# Changing a minibinder against a *Rhodococcus triatomae* anti-anti-sigma factor

The target was an anti-anti-sigma factor from *Rhodococcus triatomae*.

Target sequence: MPVSLMDARISELTSPVFPTVGDVQFSTVPLGFESAVLMISGEIDIVSAPPLRENLRVRVQEYRTLVVDFSGVDFFGSAGLGLFDTLEQAERDKGLEFEVVYGRSVARMLRAAALDAQWPSCASIYDAVREVETRGHRSLAPAV

Starting binder sequence: SEEEERRERFDRRLENLTEEELEREFERFRERNPEHVEYQIEANGFDDSPSLEEAIERLKRTLRENPEIFVLTLFIFEEQ

Here is the predicted structure of the unmutated complex.
């Protein structure tokens, strides 16, 4: 006679809102209740970026802490810069803590746009998670 | 340093994570944190699966493909 409390409520809150286009994948892997890794892969261009950005807008409302992993992105056009704008707006508006991990394709676009110093990459997902955890957590108060 | 020791523990655990160890660690995690497993099913879009058993297998496959994230999740829940 167990009653599943989870069937009706879980399905509504965390499902992807918008299907992606082309070979783009967008995965959300929660680390804790308020933190997640967003994994993005494929080719980000003017066709694929808008639905991806809409999915990101949902996730920045759901989490206080995000690591956005672009390391699987093989092409990153200027249309992808809106993703960084969305993250920065959420940081300003709601105090989102985030870090990014990216490879050569994103680095090249950011450098061409003179934005690479503004959004530096962590070396790994591990480093990104530790960085946001350190900023979001103060040292524990010692017992008196 | 304490951070260097944490990183070394993470690296060692990740290097030692076999499929058999992943199964064991996942079942242990599921027993202790069933609500978070259900949350991960939803976040990955596996709630449309024909059964809970299939949703769990899809989640396990995702974690096998992303072992670094799985080990990070274990660390977060164990070190709180």
């Amino acid at each position: 006679m167990p009653v599943s409390l989870m069937d009706a409520r879980i399905s509504e809150l965390t499902s992807p809102v918008f299907p992606t286009v082309g070979d783009v994948q967008f995965s959300t892997v929660p680390l804790g209740f308020e933190s997640a890794v967003l994994m993005i892969s494929g080719e980000i261009d003017i066709v694929s970026a808008p639905p991806l950005r809409e999915n990101l807008r949902v996730r920045v409302q759901e989490y206080r802490t995000l690591v956005v992993d672009f390391s699987g992105v093989d092409f990153f056009g200027s249309a992808g810069l809106g993703l960084f704008d969305t993250l920065e707006q959420a940081e300003r508006d709601k105090g989102l803590e985030f870090e990014v991990v990216y490879g050569r394709s994103v680095a090249r676009m950011l450098r061409a746009a003179a934005l690479d110093a503004q959004w530096p990459s962590c070396a790994s997902i591990y480093d990104a998670v530790r960085e946001v955890e350190t900023r979001g957590h103060r040292s524990l108060a010692p017992a008196v | 340093s304490e951070e260097e020791e944490r990183r070394e523990r993470f690296d060692r655990r990740l290097e030692n994570l076999t499929e058999e160890e992943l199964e064991r660690e996942f079942e242990r995690f599921r027993e202790r944190n069933p609500e978070h497993v259900e949350y991960q099913i939803e976040a990955n879009g596996f709630d449309d699966s024909p059964s809970l058993e299939e949703a769990i297998e899809r989640l396990k496959r995702t974690l096998r493909e992303n072992p670094e994230i799985f080990v990070l999740t274990l660390f977060i829940f164990e070190e709180q």

All structures here were modeled, and every effect on binding is a prediction drawn from them, not a measurement.

## The binder's first helix

The first variant, Arg7Tyr in the binder's helix 1, was disfavored by the calculation relative to the starting design. The change replaced a flexible, positive side chain with an aromatic one. Neither design could be placed on the target with confidence, so no contact could explain the difference. The starting design remained the baseline, the sequence on which the next change was made.

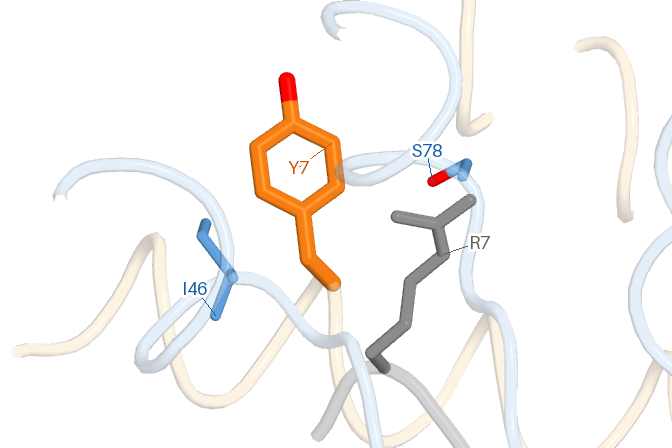
Arg7Tyr with target Ile46 and Ser78, the old binder overlaid on the new pose; in all close-ups the old side chain is gray, the new one orange and target residues blue. Dashes in these pictures mark polar contacts in a single prediction; the text goes by what most predictions agree on, which may be fewer bonds.

Arg6Glu, one position earlier, was predicted to impair binding. It reversed a charge, but the binder still had no reliable position on the target, and the cause remained unclear. The change was dropped.

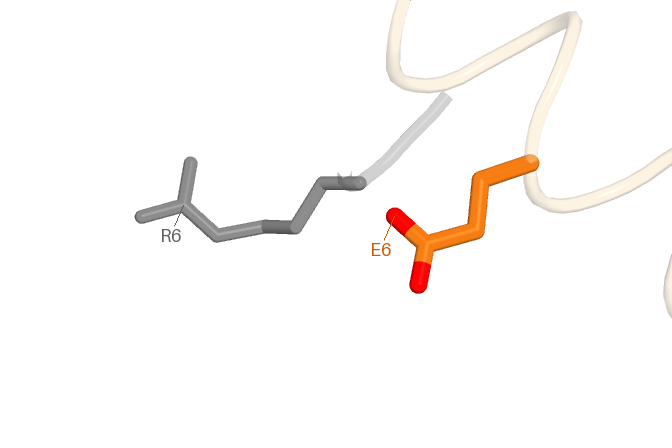
Arg6Glu, the old binder overlaid on the new pose, with no target residue near enough to draw.

## Helices 5 and 1 of the binder

With Ile69Val, in helix 5, predicted binding was much stronger. The baseline had lacked a well-defined pose, whereas this variant had one, with Val69 resting against Val29 and Val37 in the target's strands and Ile125 in a target helix. Valine keeps isoleucine's branch next to the backbone but is one carbon smaller, which may have let the helix sit more comfortably on this hydrophobic patch. The variant became the baseline.

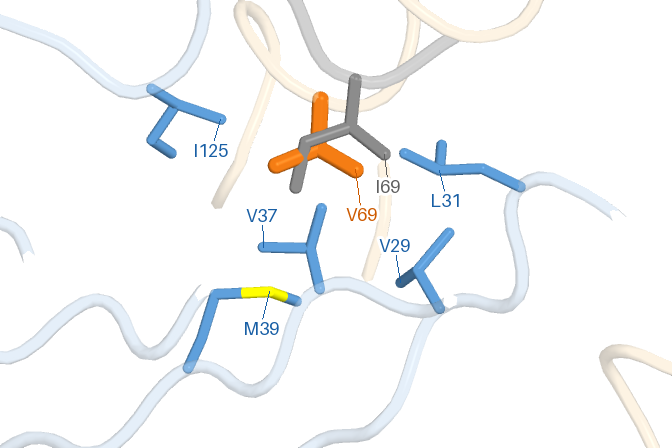
Ile69Val with target Val29, Leu31, Val37, Met39 and Ile125.

Ile76Arg, two turns along the same helix, was strongly disfavored by the calculation. Ile76 had lain against the target's Leu31, Leu140 and Ala141. Arginine kept only Leu31 from that set and formed a salt bridge with the target's Glu133. The binder also shifted, and its Arg6 lost a hydrogen bond to target Tyr126 along with packing against Tyr126 and Arg130. The new charge pair apparently could not repay the loss of nonpolar contact and the disturbance to helix 1, and Ile76 stayed.

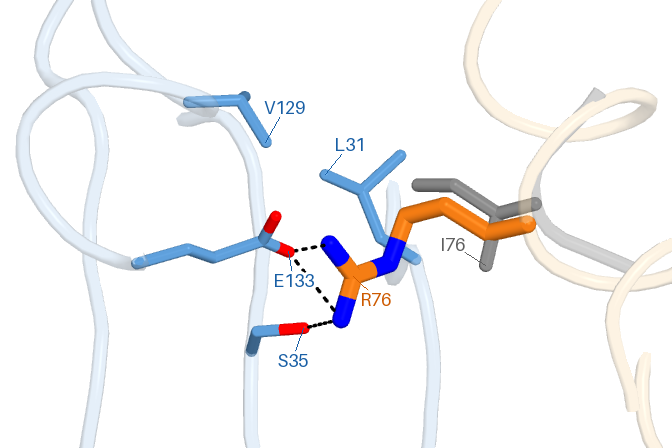
Ile76Arg with target Leu31, Ser35, Val129 and Glu133, the old binder overlaid on the new pose.

Back in helix 1, Arg7Ile was computed to be highly unfavorable. In the baseline, Arg7 lay against the target's Tyr126 and formed a salt bridge with its Asp127, using both the hydrocarbon stem and the charged tip of the side chain. Isoleucine cannot make that bridge, and the variant could no longer be docked with confidence. It was discarded.

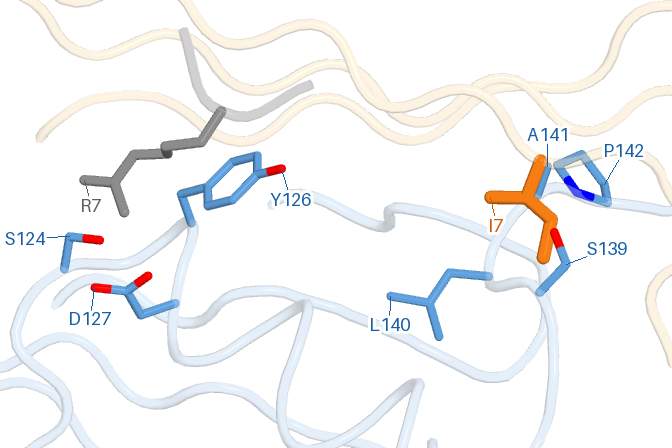
Arg7Ile overlaid on the baseline's pose, with nearby target residues including Tyr126 and Asp127.

Predicted binding was also far weaker with Arg7Leu, which likewise left the binder without a dependable pose. Leucine generally suits a helix better than isoleucine does, so poor helix formation seemed an unlikely common cause. This particular baseline may instead have relied on arginine's contacts with target Tyr126 and Asp127 to hold its orientation. Arg7 was retained.

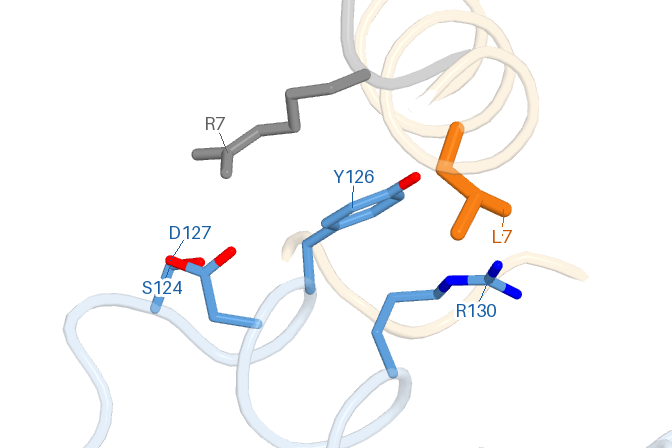
Arg7Leu overlaid on the baseline's pose, with target Ser124, Tyr126, Asp127 and Arg130.

Val69Ala was predicted to impair binding severely and was not kept. Valine had touched the target's Val29, Val37 and Ile125, but with alanine the model found no convincing placement. A lone methyl group was probably too short to reach across that patch. Trimming a side chain had helped once at this position, but further trimming removed carbons the interface appeared to need.

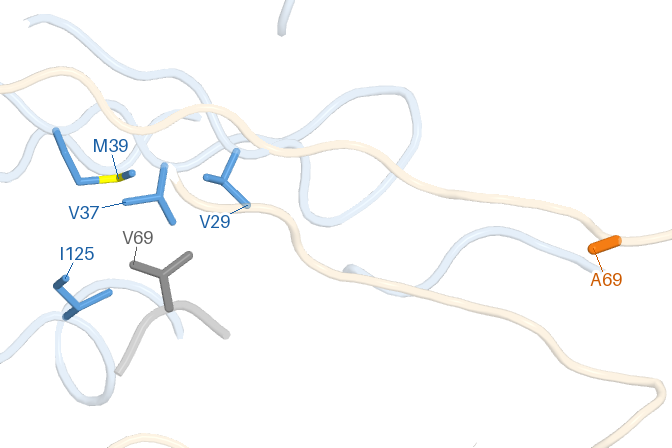
Val69Ala overlaid on the baseline's pose, with target Val29, Val37, Met39 and Ile125.

## Along the target-facing side of helix 5

The calculation favored Thr73Val. Thr73 had only grazed the target's Val29 and Leu31, and valine brushed the same residues plus Pro30. Elsewhere, the binder's His36 lost its packing against target Leu31. Threonine and valine have nearly the same shape, with a methyl group in valine taking the place of a hydroxyl. Since the contacts stayed light, the benefit may have come from removing a polar group from nonpolar surroundings. Val73 joined Val69 in the baseline.

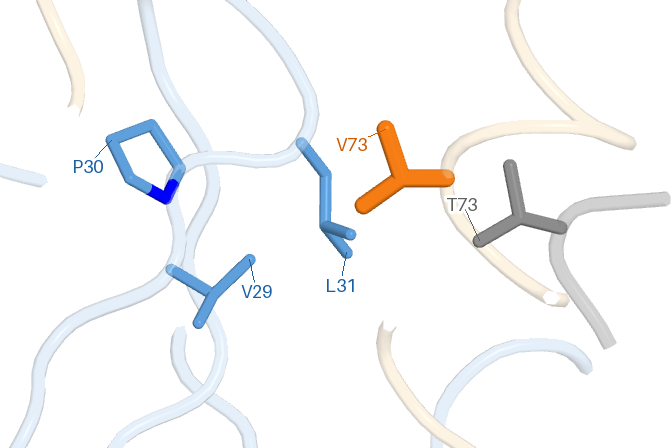
Thr73Val with target Val29, Pro30 and Leu31.

Glu68Met was computed to be very unfavorable. Glu68 had packed against the target's Ile125 and hydrogen-bonded to the backbone of Tyr126, and with methionine the pose became uncertain. A carboxylate is a good partner for exposed backbone NH groups, as often found near the start of a helix. Methionine offers similar length but is a poor hydrogen-bond acceptor, which probably explained the result. Glu68 stayed in place.

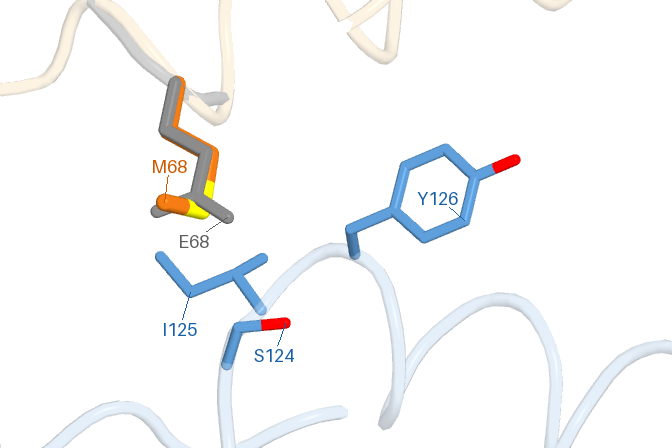
Glu68Met overlaid on the baseline's pose, with target Ser124, Ile125 and Tyr126.

Val69Ile restored the original residue on the newer baseline, and predicted binding was weaker. This time isoleucine was compatible with a defined pose, keeping the contacts with target Val29, Val37 and Ile125 and adding Met39. The binder's His36 gained contact with target Phe33, and its Val73 settled against Leu31.

However, His36 lost both its packing on target Pro30 and its hydrogen bond to that residue's backbone. Binder Ala43 left target Thr28, and binder Glu79 came close to the like-charged target Glu133. The extra carbon seemed to improve local packing at the expense of the wider fit, so valine was kept.

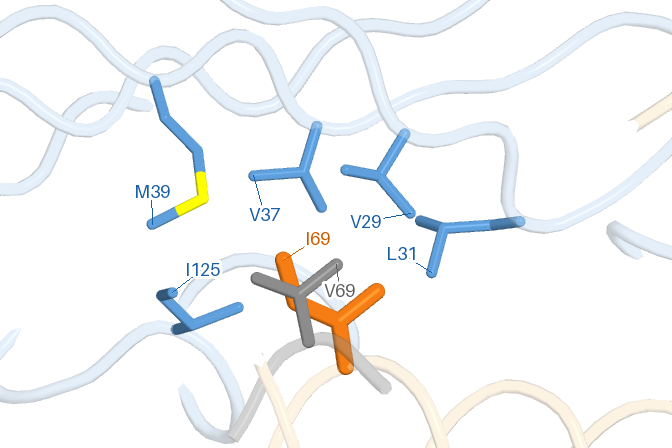
Val69Ile with target Val29, Leu31, Val37, Met39 and Ile125.

## Helix 3 and the loop after it

Gln40Ile, in the binder's helix 3, was predicted to improve binding. Glutamine had both packed against the target's Pro30 and hydrogen-bonded to its backbone, while isoleucine kept only the packing. Other contacts disappeared too: a hydrogen bond from the backbone of binder Ala43 to target Arg59, and the packing of binder Leu63 and Leu72 on target Val29 and Ile125, respectively.

The contacts alone therefore did not explain the gain. One possibility is that a nonpolar side chain suited the proline ring better than an amide, which must shed water to make its hydrogen bond. Ile40 was carried forward with Val69 and Val73.

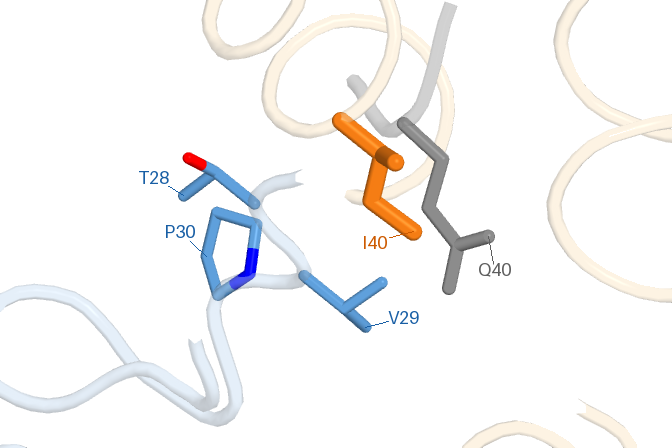
Gln40Ile with target Thr28, Val29 and Pro30.

Phe46Tyr, in the following loop, left predicted binding about the same. Phenylalanine had made no consistent contact with the target, and tyrosine just reached its Ser27. Binder Ile40 picked up target Val29, while binder Phe77 lost target Pro142. An added hydroxyl at the edge of the interface seemed to matter little, and the baseline was unchanged.

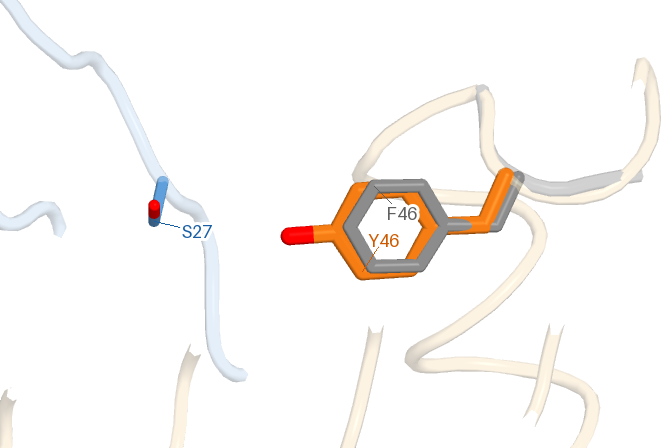
Phe46Tyr with target Ser27.

## Helix 1, the loops and the end of helix 5

The calculation heavily disfavored Phe10Asn in helix 1. The phenylalanine ring had packed against the target's Tyr126, whereas the small, polar asparagine made no lasting target contact. Binder Arg6 also lost its hydrogen bond and packing with Tyr126. Binder Leu72 gained contact with that tyrosine, and Arg6 moved away from the like-charged target Arg130, but these did not compensate. Phe10 probably helped hold helix 1 against the tyrosine, and it was retained.

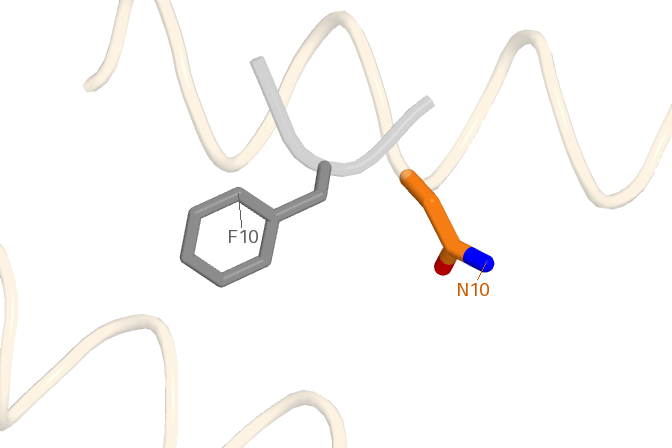
Phe10Asn, the old binder overlaid on the new pose, with no target residue near enough to draw.

Asp47Gly was computed to be roughly neutral. This loop position went from faint contact with the target's Val3 to equally faint contact with its Met1. Removing the charge and freeing the backbone made little difference, consistent with a peripheral role. The change was not adopted.

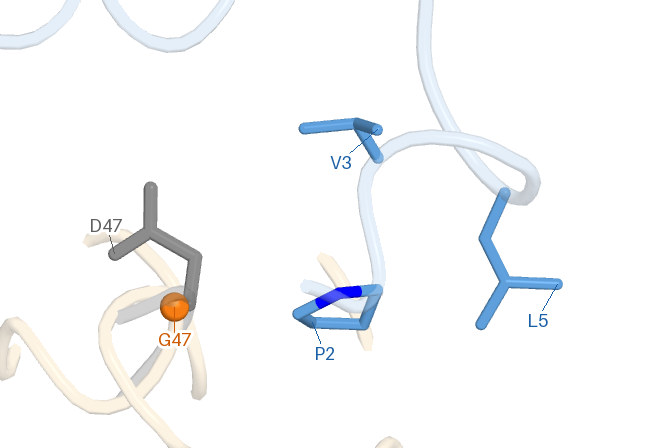
Asp47Gly with target Pro2, Val3 and Leu5.

With Ile76Val, predicted binding hardly changed. In this baseline, isoleucine rested on the target's Leu31 and Ala141. Valine touched Leu140 instead, and binder Ile40 gained target Val29. Compared with the earlier arginine variant, this suggested that position 76 could accept a somewhat smaller nonpolar residue much more easily than a long, charged one. The baseline kept isoleucine.

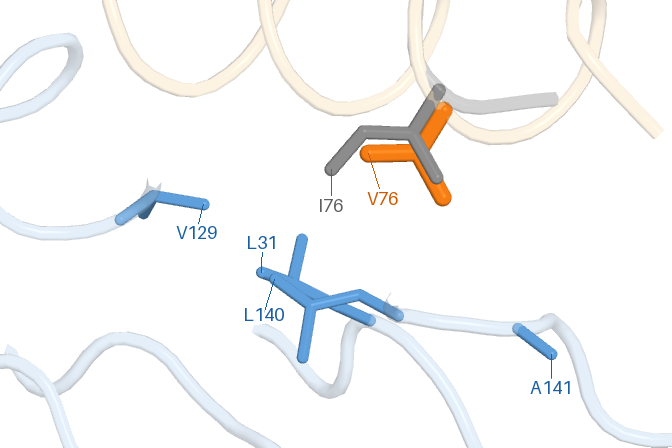
Ile76Val with target Leu31, Val129, Leu140 and Ala141.

Arg7Leu was tried again, now alongside Val73 and Ile40, and was neither favored nor disfavored to any clear degree. Leucine preserved the packing on target Tyr126 but gave up the salt bridge to Asp127. Binder Leu72 gained contacts with target Ile125 and Tyr126, while binder Ile76 lost target Ala141.

The same change had been very costly on the earlier baseline. The two changes accepted since then may have made the pose less dependent on the salt bridge, although neither was tested separately for this effect. With no gain from leucine, Arg7 stayed.

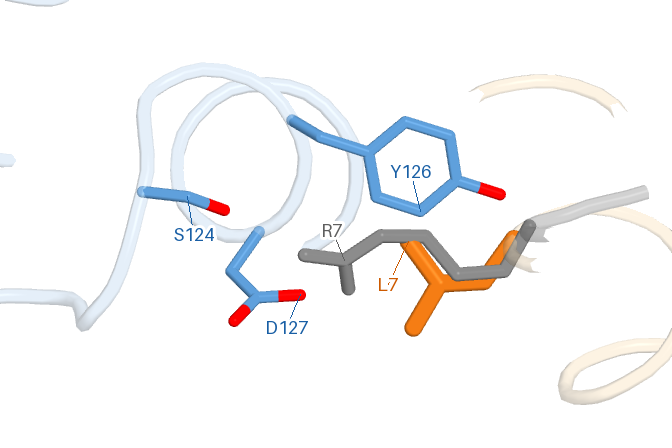
Arg7Leu with target Ser124, Tyr126 and Asp127.

Asn66Ser, in the loop leading into helix 5, had no appreciable effect on predicted binding. Both side chains lay against the target's Met39, and elsewhere binder Ile76 lost contact with target Ala141. Either small polar residue seemed adequate here, and asparagine was kept.

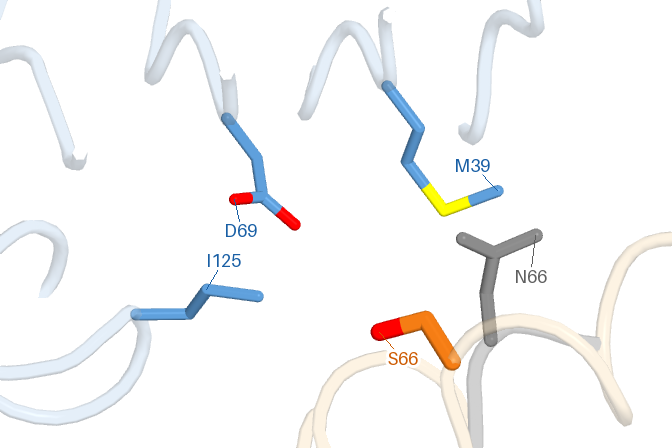
Asn66Ser with target Met39, Asp69 and Ile125.

## The whole interface

The best design carried Gln40Ile, Ile69Val and Thr73Val. Its predicted binding was far stronger than that of the starting design, and its interface was modeled with confidence.

Final binder sequence: SEEEERRERFDRRLENLTEEELEREFERFRERNPEHVEYIIEANGFDDSPSLEEAIERLKRTLRENPEVFVLVLFIFEEQ

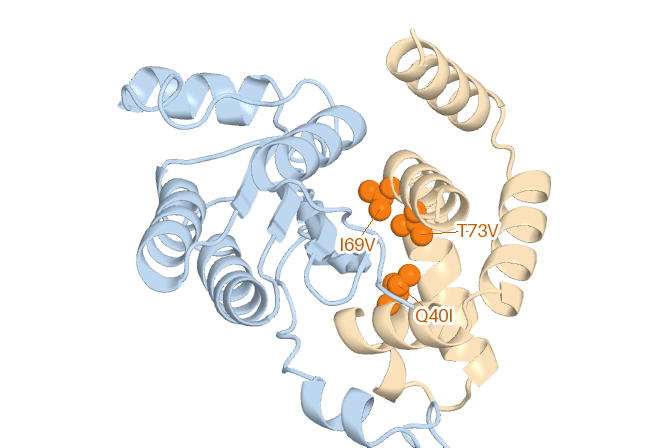
The final complex, with the target pale blue, the binder pale orange and the side chains that differ from the start as orange spheres.

Against the target's strands, the predictions favor compact nonpolar side chains. Binder position 69, facing target Val29, Val37, Met39 and Ile125, did best with valine: alanine appeared too small and isoleucine too large. Valine was preferred to threonine at binder position 73, and isoleucine to glutamine at position 40, over target Pro30. Position 76 accepted isoleucine or valine. Binder His36 and Asn44 added hydrogen bonds to the backbone of target Pro30 and Thr28, though neither was varied.

Around the target's Tyr126, the predictions favor mixed chemistry: a ring such as Phe10 to pack against it, and an acceptor such as Glu68 for the backbone of target Ile125 and Tyr126. Binder Glu3 and Arg6 also hydrogen-bonded to the tyrosine. Arginine was the safest choice at binder position 7, opposite target Asp127, although leucine matched it in the improved design. Binder loop positions 46, 47 and 66 tolerated the changes tried.

The calculations argue against a small polar residue at binder position 10, a nonpolar replacement for Glu68, arginine at position 76, and any change from valine to a larger or smaller side chain at position 69 without checking the fit of the whole binder.